The binder covers a surface of the target, a DUF4442 domain-containing protein from a Cyclobacteriaceae bacterium, where an exposed β-strand edge runs beside a largely nonpolar patch of helices. All structures and effects described here are computed, with each predicted complex judged at its interface, and none is measured.

Target sequence: MKDLKKAQRMLWLFGFFKIPLIGFVKPKLLELTDKRMVVKIRLRRKTKNHLGSMYFGSLAIGADLAGAFQSFYIADKMKVKLSIVFKNFEASFLKRPESDVYFISEEGFTIKEMVEETIKTKERVTKDIKISAVTGYPINPEVVSEFVLGLSVKDKS

Starting minibinder, 85 residues: QEEDDDDDDEQATMTVRMVIEYEPIGDGLLVTVHVTVTIHHPNGDETVIKFTVRERAERPDHDGSLDLILFVAPDAEDLWDRFQQ

A model of the two together, with the target as the first chain:
């Protein structure tokens, strides 16, 4: 499948029709492989808090995109409809982000295995997946936040 | 003397943990979010604040999960800002 531009269009449609707040932060998909996804959210007037750093809500949206959109994208490739929810969400805020933030998922193989399992068993599959939020990517990355999402999927096909 | 208190320059960090429960109720769901906000102070102490949010939903999906996380976000932001001083 071709690939980054098509996935960016899916992300735009996902934001427009599913979660309008995603459109508000204007996420940009930078990398997409079978394992890895990188989404950028710019530090802008609309994503800044009063201290000049990125809002926690914008950080939460970025982490959510890196996990949930990756899951949606993998399911779409496999022609499977999923019920996707989060059973838990944990965010660690380590530094205030004072520049553009990059949300990195390396969970693509884990997610694919989860999708395969729910197809086979018809049971709900839940697993924690990890997202890192960094500034200065790719040249001098600095972790500003870490996320653990309790991704829960079930085959609806 | 204006003591900037070196503690003000040391970065407190924050952990926000949400456990989200889904319970059938009629044709919809009762969604319960157990929120724990922990401020990790530079001196090793922790400030812990817990609260619960309940909402009725038709059929939660990823959109509903994100909405609940974002509902908590302003309160978590305010707590983090308060403890950076």
């Amino acid at each position: 499948m071709k690939d980054l531009k098509k996935a960016q269009r899916m992300l735009w449609l996902f934001g427009f029709f599913k979660i309008p707040l995603i459109g508000f932060v204007k996420p940009k998909l930078l990398e997409l492989t079978d394992k890895r996804m990188v989404v950028k959210i710019r530090l802008r007037r609309k994503t800044k808090n009063h201290l000049g750093s990125m809002y926690f809500g914008s950080l939460a949206i970025g982490a959510d995109l890196a996990g949930a959109f990756q899951s949606f994208y993998i399911a779409d490739k496999m022609k499977v409809k999923l019920s996707i929810v989060f059973k838990n969400f944990e965010a660690s805020f380590l530094k205030r982000p004072e520049s553009d933030v990059y949300f990195i998922s390396e969970e693509g193989f884990t997610i694919k295995e989860m999708v395969e399992e729910t197809i086979k068993t018809k049971e709900r599959v839940t697993k924690d997946i990890k997202i890192s939020a960094v500034t200065g990517y790719p040249i001098n990355p600095e972790v500003v936040s870490e996320f653990v999402l309790g991704l829960s999927v079930k085959d609806k096909s | 003397q204006e003591e900037d208190d070196d503690d003000d320059d040391e970065q407190a960090t924050m952990t926000v943990r949400m456990v989200i429960e889904y319970e059938p109720i009629g044709d919809g769901l009762l969604v319960t979010v157990h929120v724990t906000v922990t401020i990790h102070h530079p001196n090793g102490d922790e400030t812990v604040i817990k609260f619960t949010v309940r909402e009725r939903a038709e059929r939660p999906d990823h959109d509903g999960s994100l909405d609940l996380i974002l509902f908590v976000a302003p309160d978590a932001e305010d707590l983090w800002d308060r403890f950076q001083q």

The binder's first strand pairs with the target strand through backbone hydrogen bonds to Lys87, Phe89, Ala91 and Phe93. Alongside it, the binder's helix lies across target residues including Ile19, Phe56 and Ile61. Each mutant is built on the current lead, initially this starting design, and compared with it.

## Arg17Gly

Arg17Gly, in the binder's strand, is predicted to be harmful. Arginine packs against target Glu90, whereas glycine only grazes Phe89 and Glu90, and the binder's helix also loses contacts with target Phe86 and Lys18. Glycine's lack of a side chain and its poor strand propensity may both contribute.

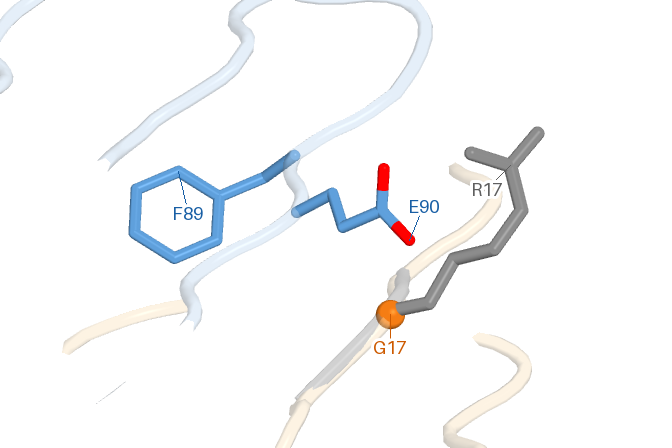
Arg17Gly beside target Phe89 and Glu90, with the old side chain gray, the new one orange and target residues blue. These views use one predicted model apiece and draw its polar contacts as dashes; some don't hold up in repeat predictions, and the text doesn't count them.

## Val16Phe/Ile20Asp

Val16Phe/Ile20Asp gives a large predicted loss, with no reliable bound structure. In the lead, these strand residues pack on target Phe56 and on Phe86 and Lys87, respectively. Crowding at position 16 or a charge beside Phe86 could be responsible, but the pair does not separate them.

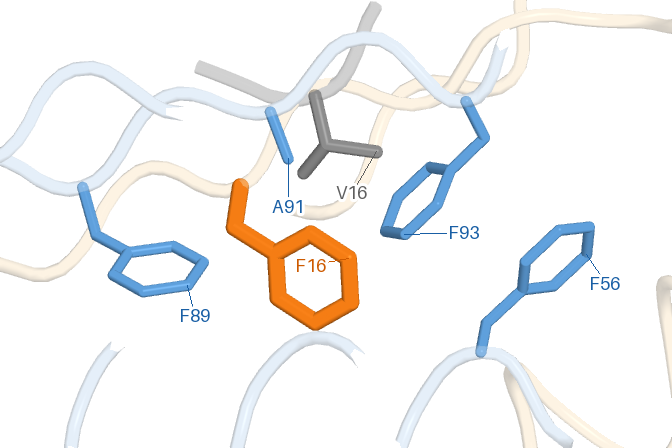
Val16Phe with target Phe56, Phe89, Ala91 and Phe93.

## Met18Leu/Ile20Trp

Met18Leu/Ile20Trp is predicted to be harmless, though no improvement. Leucine keeps methionine's packing and backbone hydrogen bond with target Phe89. Tryptophan touches target Lys87, Asn88 and Phe89, but gives up Phe86 and the backbone bond to Lys87, while binder Tyr22 loses its hold on Val85 and Phe86. New and lost contacts may cancel, and the lead stays.

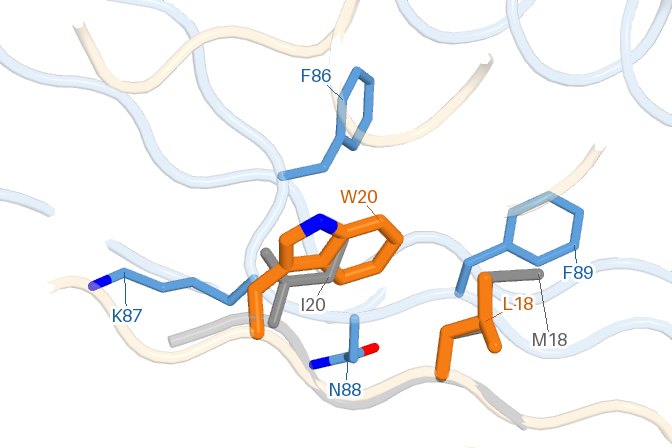
Met18Leu/Ile20Trp along target Phe86, Lys87, Asn88 and Phe89.

## Ile20Phe

Ile20Phe is computed to be favorable and becomes the current lead. The ring preserves isoleucine's packing on target Phe86 and Lys87, keeps the backbone bond, and extends to Asn88. A flat aromatic face plausibly covers this stretch of strand better. Elsewhere, binder Asp81 gains a hydrogen bond to target His50, and binder His62 loses contact with Phe86.

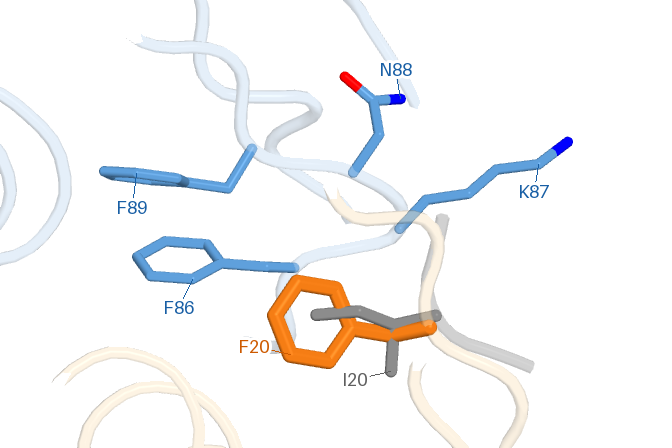
Ile20Phe beside target Phe86, Lys87, Asn88 and Phe89.

## Phe20Arg

Phe20Arg is inferior by the score. Arginine hydrogen bonds to the backbone of target Phe86 and stays paired with Lys87, but no longer packs on Phe86 or Asn88. Binder Tyr22 loses its own bond to Phe86, and binder Glu77 lets go of target Asn49. The new polar contact apparently cannot replace the ring's packing.

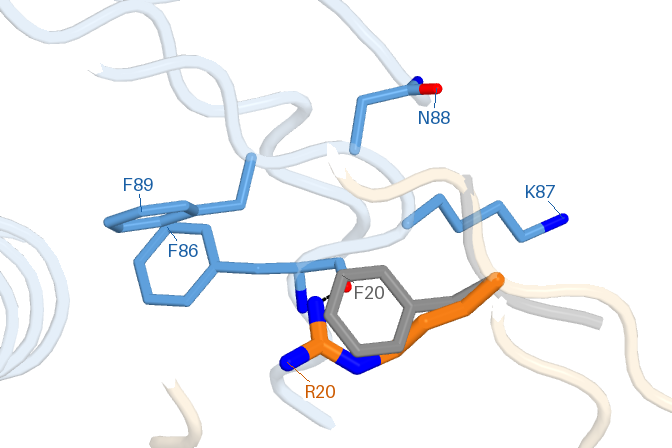
Phe20Arg beside target Phe86, Lys87, Asn88 and Phe89.

## Met18Phe/Ser65Asp

Met18Phe/Ser65Asp brings a predicted gain, and both mutations are carried forward. On the strand, phenylalanine retains methionine's contacts with target Phe89 and also reaches Phe56. On the helix, aspartate hydrogen bonds to the backbone of target Phe86, where the lead's serine only packs. Binder Thr15 also gains a bond to target Ser92. Aromatic packing, the added hydrogen bonds or both may explain the result.

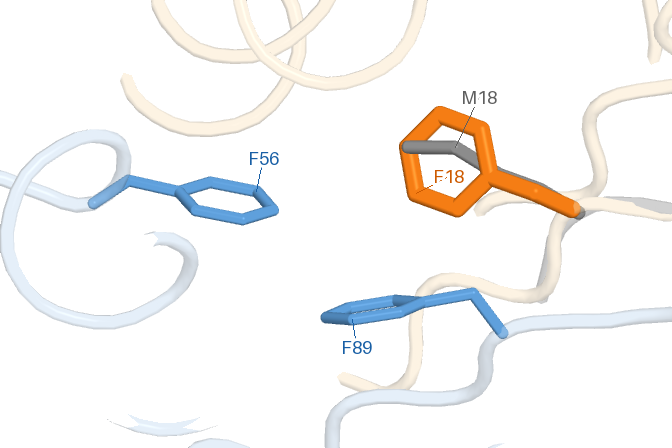
Met18Phe with target Phe56 and Phe89.

## Trp80Arg

Trp80Arg is computed to be strongly unfavorable, leaving the binder without a convincing placement. Tryptophan, on the helix, packs against target Phe93 and Arg96. Arginine removes that broad ring and would bring a positive charge near Arg96, either of which could unsettle this end of the interface.

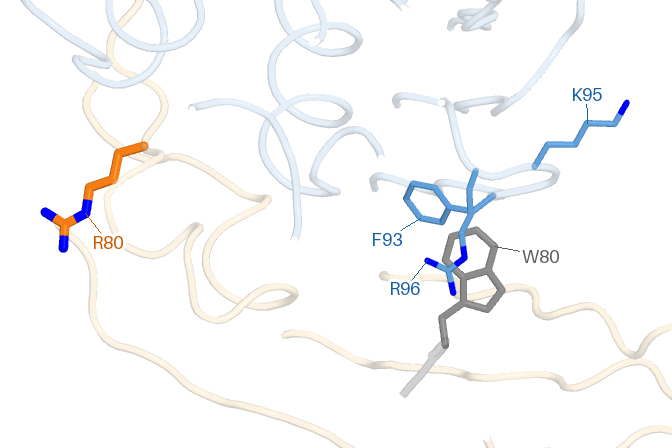
Trp80Arg, overlaid on the lead's pose, with target Phe93, Lys95 and Arg96.

## Gln1Asn

Gln1Asn leaves the score essentially unchanged and is not kept. Neither amide makes a lasting target contact from the binder's N-terminal loop, so shortening the side chain has little to act on.

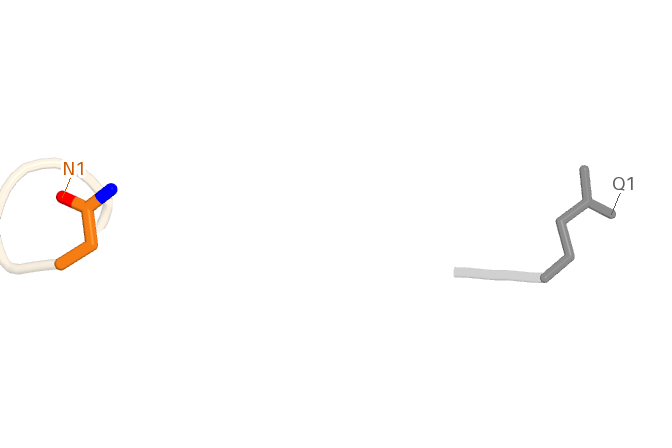
Gln1Asn, with the earlier binder overlaid on the new pose and no target residue near enough to draw.

## Glu77Asn

Glu77Asn is predicted to be neutral, so the lead stands. This helix position keeps its hydrogen bond to the backbone of target Phe56 but loses the one to Asn49. Binder Asp81 takes over bonding to Asn49, while losing its salt bridge with target Arg96. Such an exchange suggests that this polar edge allows more than one arrangement.

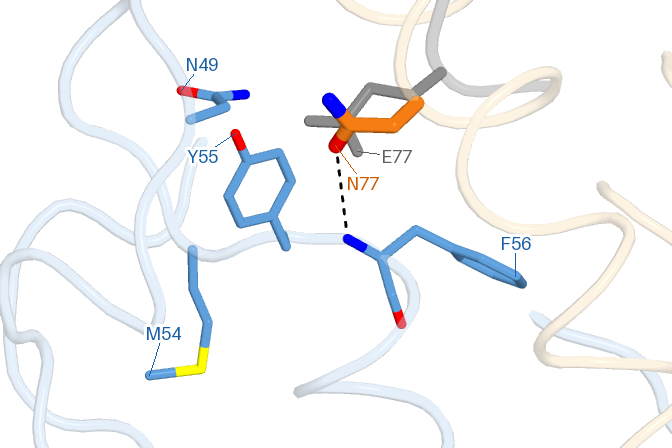
Glu77Asn with target Asn49, Met54, Tyr55 and Phe56.

## Ile69Thr

Ile69Thr causes a large predicted loss, and the complex can no longer be modelled with confidence. Isoleucine projects from the helix onto target Phe86 and Phe89. Threonine is also β-branched but smaller and polar, so it probably underfills the space and leaves a hydroxyl in nonpolar surroundings.

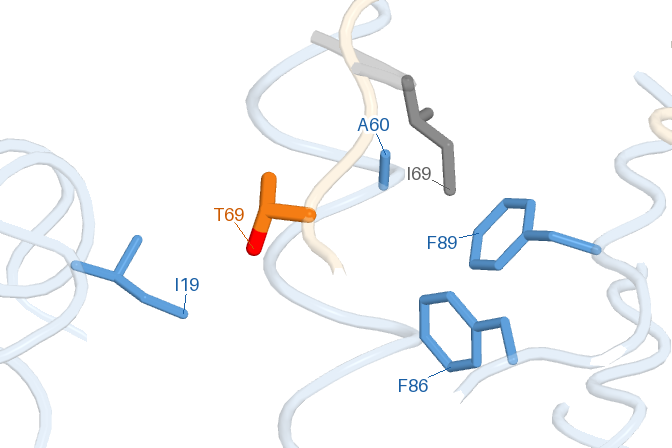
Ile69Thr, overlaid on the lead's pose, with target Ile19, Ala60, Phe86 and Phe89.

## Phe20Leu

Phe20Leu is far inferior by the score. Leucine keeps the backbone bond to target Lys87 and packs on Lys87 and Asn88, but misses Phe86. Binder contacts with target Ile19, Ile84 and Ser92 also disappear. Shape seems to matter beyond hydrophobicity, although the contacts do not explain why the penalty exceeds arginine's on an earlier lead.

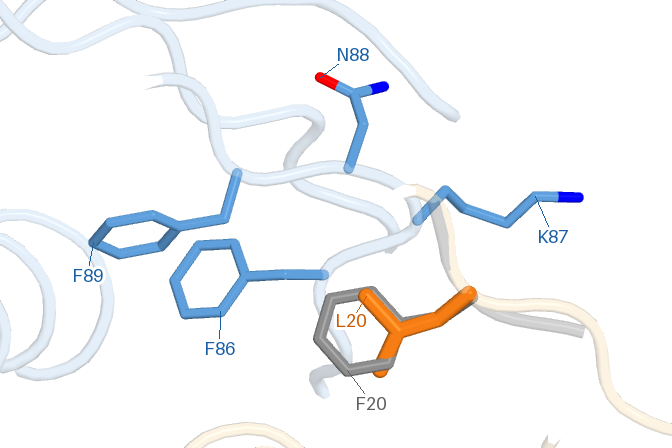
Phe20Leu beside target Phe86, Lys87, Asn88 and Phe89.

## Arg17Tyr

Arg17Tyr is computed to be unfavorable. Tyrosine still packs on target Glu90 and adds Asn88, yet the binder loses contacts with target Ile19, Ile84 and Ser92. Since both glycine and tyrosine fall short here, arginine's positive charge near Glu90 may be what matters.

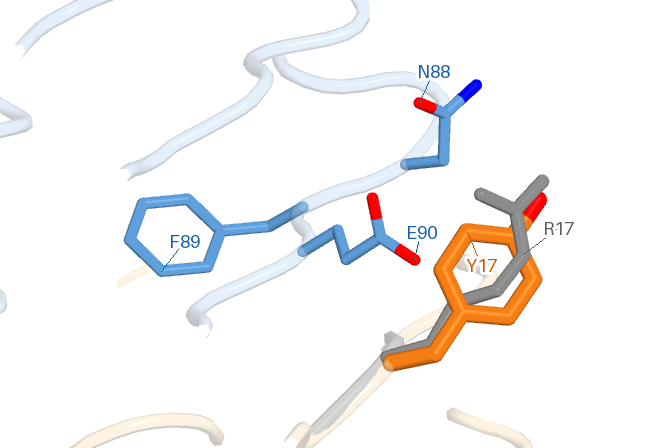
Arg17Tyr with target Asn88, Phe89 and Glu90.

## Val16Glu

Val16Glu is predicted to be very harmful, and no dependable binding arrangement emerges. Valine packs on target Phe56 while its backbone pairs with Ala91. Glutamate would push a carboxylate toward that aromatic surface, where shedding its water is likely to be costly.

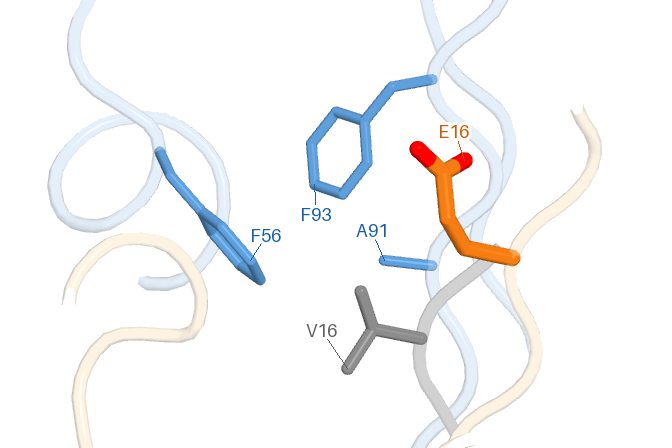
Val16Glu, overlaid on the lead's pose, with target Phe56, Ala91 and Phe93.

## Val19Tyr/Leu66Ile

Val19Tyr/Leu66Ile amounts to a predicted loss. On the strand, valine only brushes target Lys87 and Asn88, whereas tyrosine packs on Lys87 and hydrogen bonds to it. On the helix, isoleucine meets the same target residues as leucine: Ile19, Ala60 and Asp64. These contacts do not account for the decline, and neither mutation can be singled out.

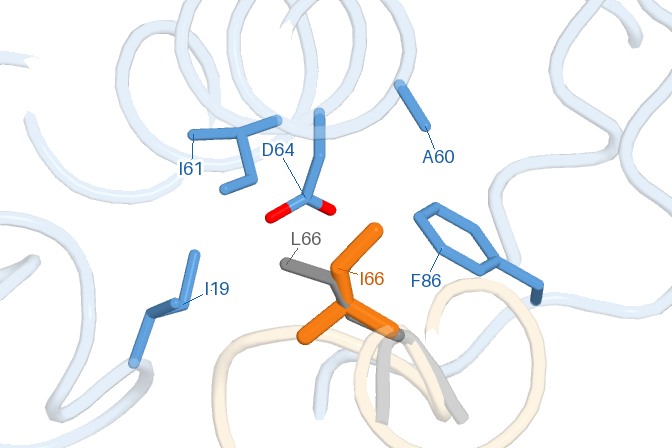
Leu66Ile with target Ile19, Ala60, Ile61, Asp64 and Phe86.

## Val16Ile

Val16Ile is level with the lead by the score and is not adopted. Isoleucine maintains valine's contacts with target Phe56 and Ala91, and its extra carbon reaches Phe93. The site appears to accept either β-branched hydrophobic residue.

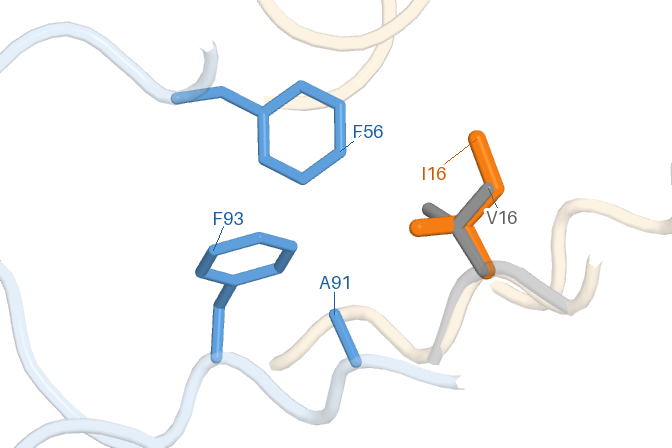
Val16Ile with target Phe56, Ala91 and Phe93.

## Ala73Met

Ala73Met yields a large predicted gain and becomes the current lead. From the helix, alanine touches only target Phe56, while methionine reaches Phe56, Gly57 and Phe93. Its long, flexible, nonpolar side chain probably fills space that alanine leaves empty. The surrounding packing shifts too: binder Val16 moves from Phe56 to Phe93, and binder Glu77 and Trp80 gain contact with Phe56 as Ala76 loses it.

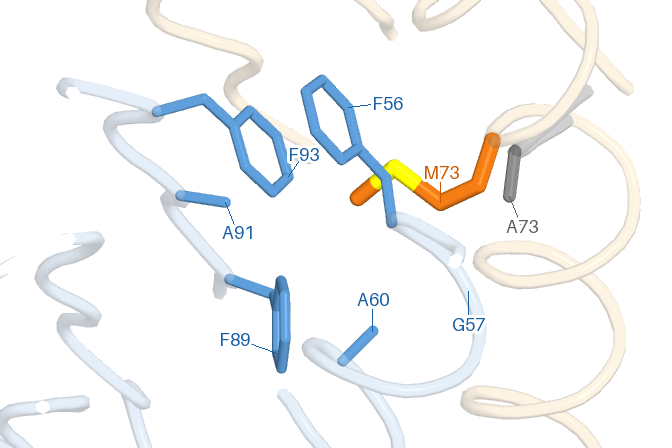
Ala73Met among target Phe56, Gly57, Ala60, Phe89, Ala91 and Phe93.

## What the target asks of a binder

The best design carries Met18Phe/Ile20Phe/Ser65Asp/Ala73Met. It is far superior to the starting design by the score, and its interface is predicted with confidence.

Final sequence: QEEDDDDDDEQATMTVRFVFEYEPIGDGLLVTVHVTVTIHHPNGDETVIKFTVRERAERPDHDGDLDLILFVMPDAEDLWDRFQQ

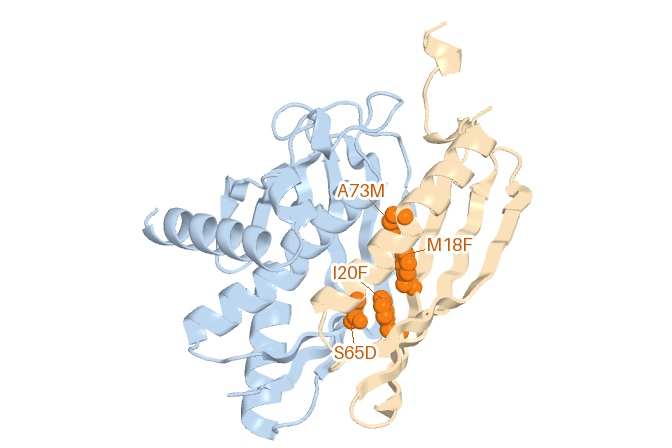
The final complex, with the target pale blue, the binder pale orange and side chains that differ from the start as orange spheres.

The predictions favor a binder that pairs with the target's exposed strand and covers Phe56, Phe86, Phe89 and Phe93 with well-fitted nonpolar side chains. On the binder's strand, that means valine or isoleucine at 16 and phenylalanine at 20. On its helix, it means isoleucine at 69, methionine at 73 and tryptophan at 80. Phenylalanine at 18 and aspartate at 65 are supported only as a pair.

Among the binder's polar positions, arginine is favored at 17, where it forms a salt bridge with target Glu90 in the final model. Position 77 accepts glutamate or asparagine, both of which bond to the backbone of target Phe56.

The predictions argue against the charged replacements tried at binder positions 16, 20 and 80, threonine at 69, leucine at 20, and glycine or tyrosine at 17. An added hydrogen bond does not guarantee a predicted gain, and the clearest improvement comes from extending a small side chain into the space by target Phe56 and Phe93.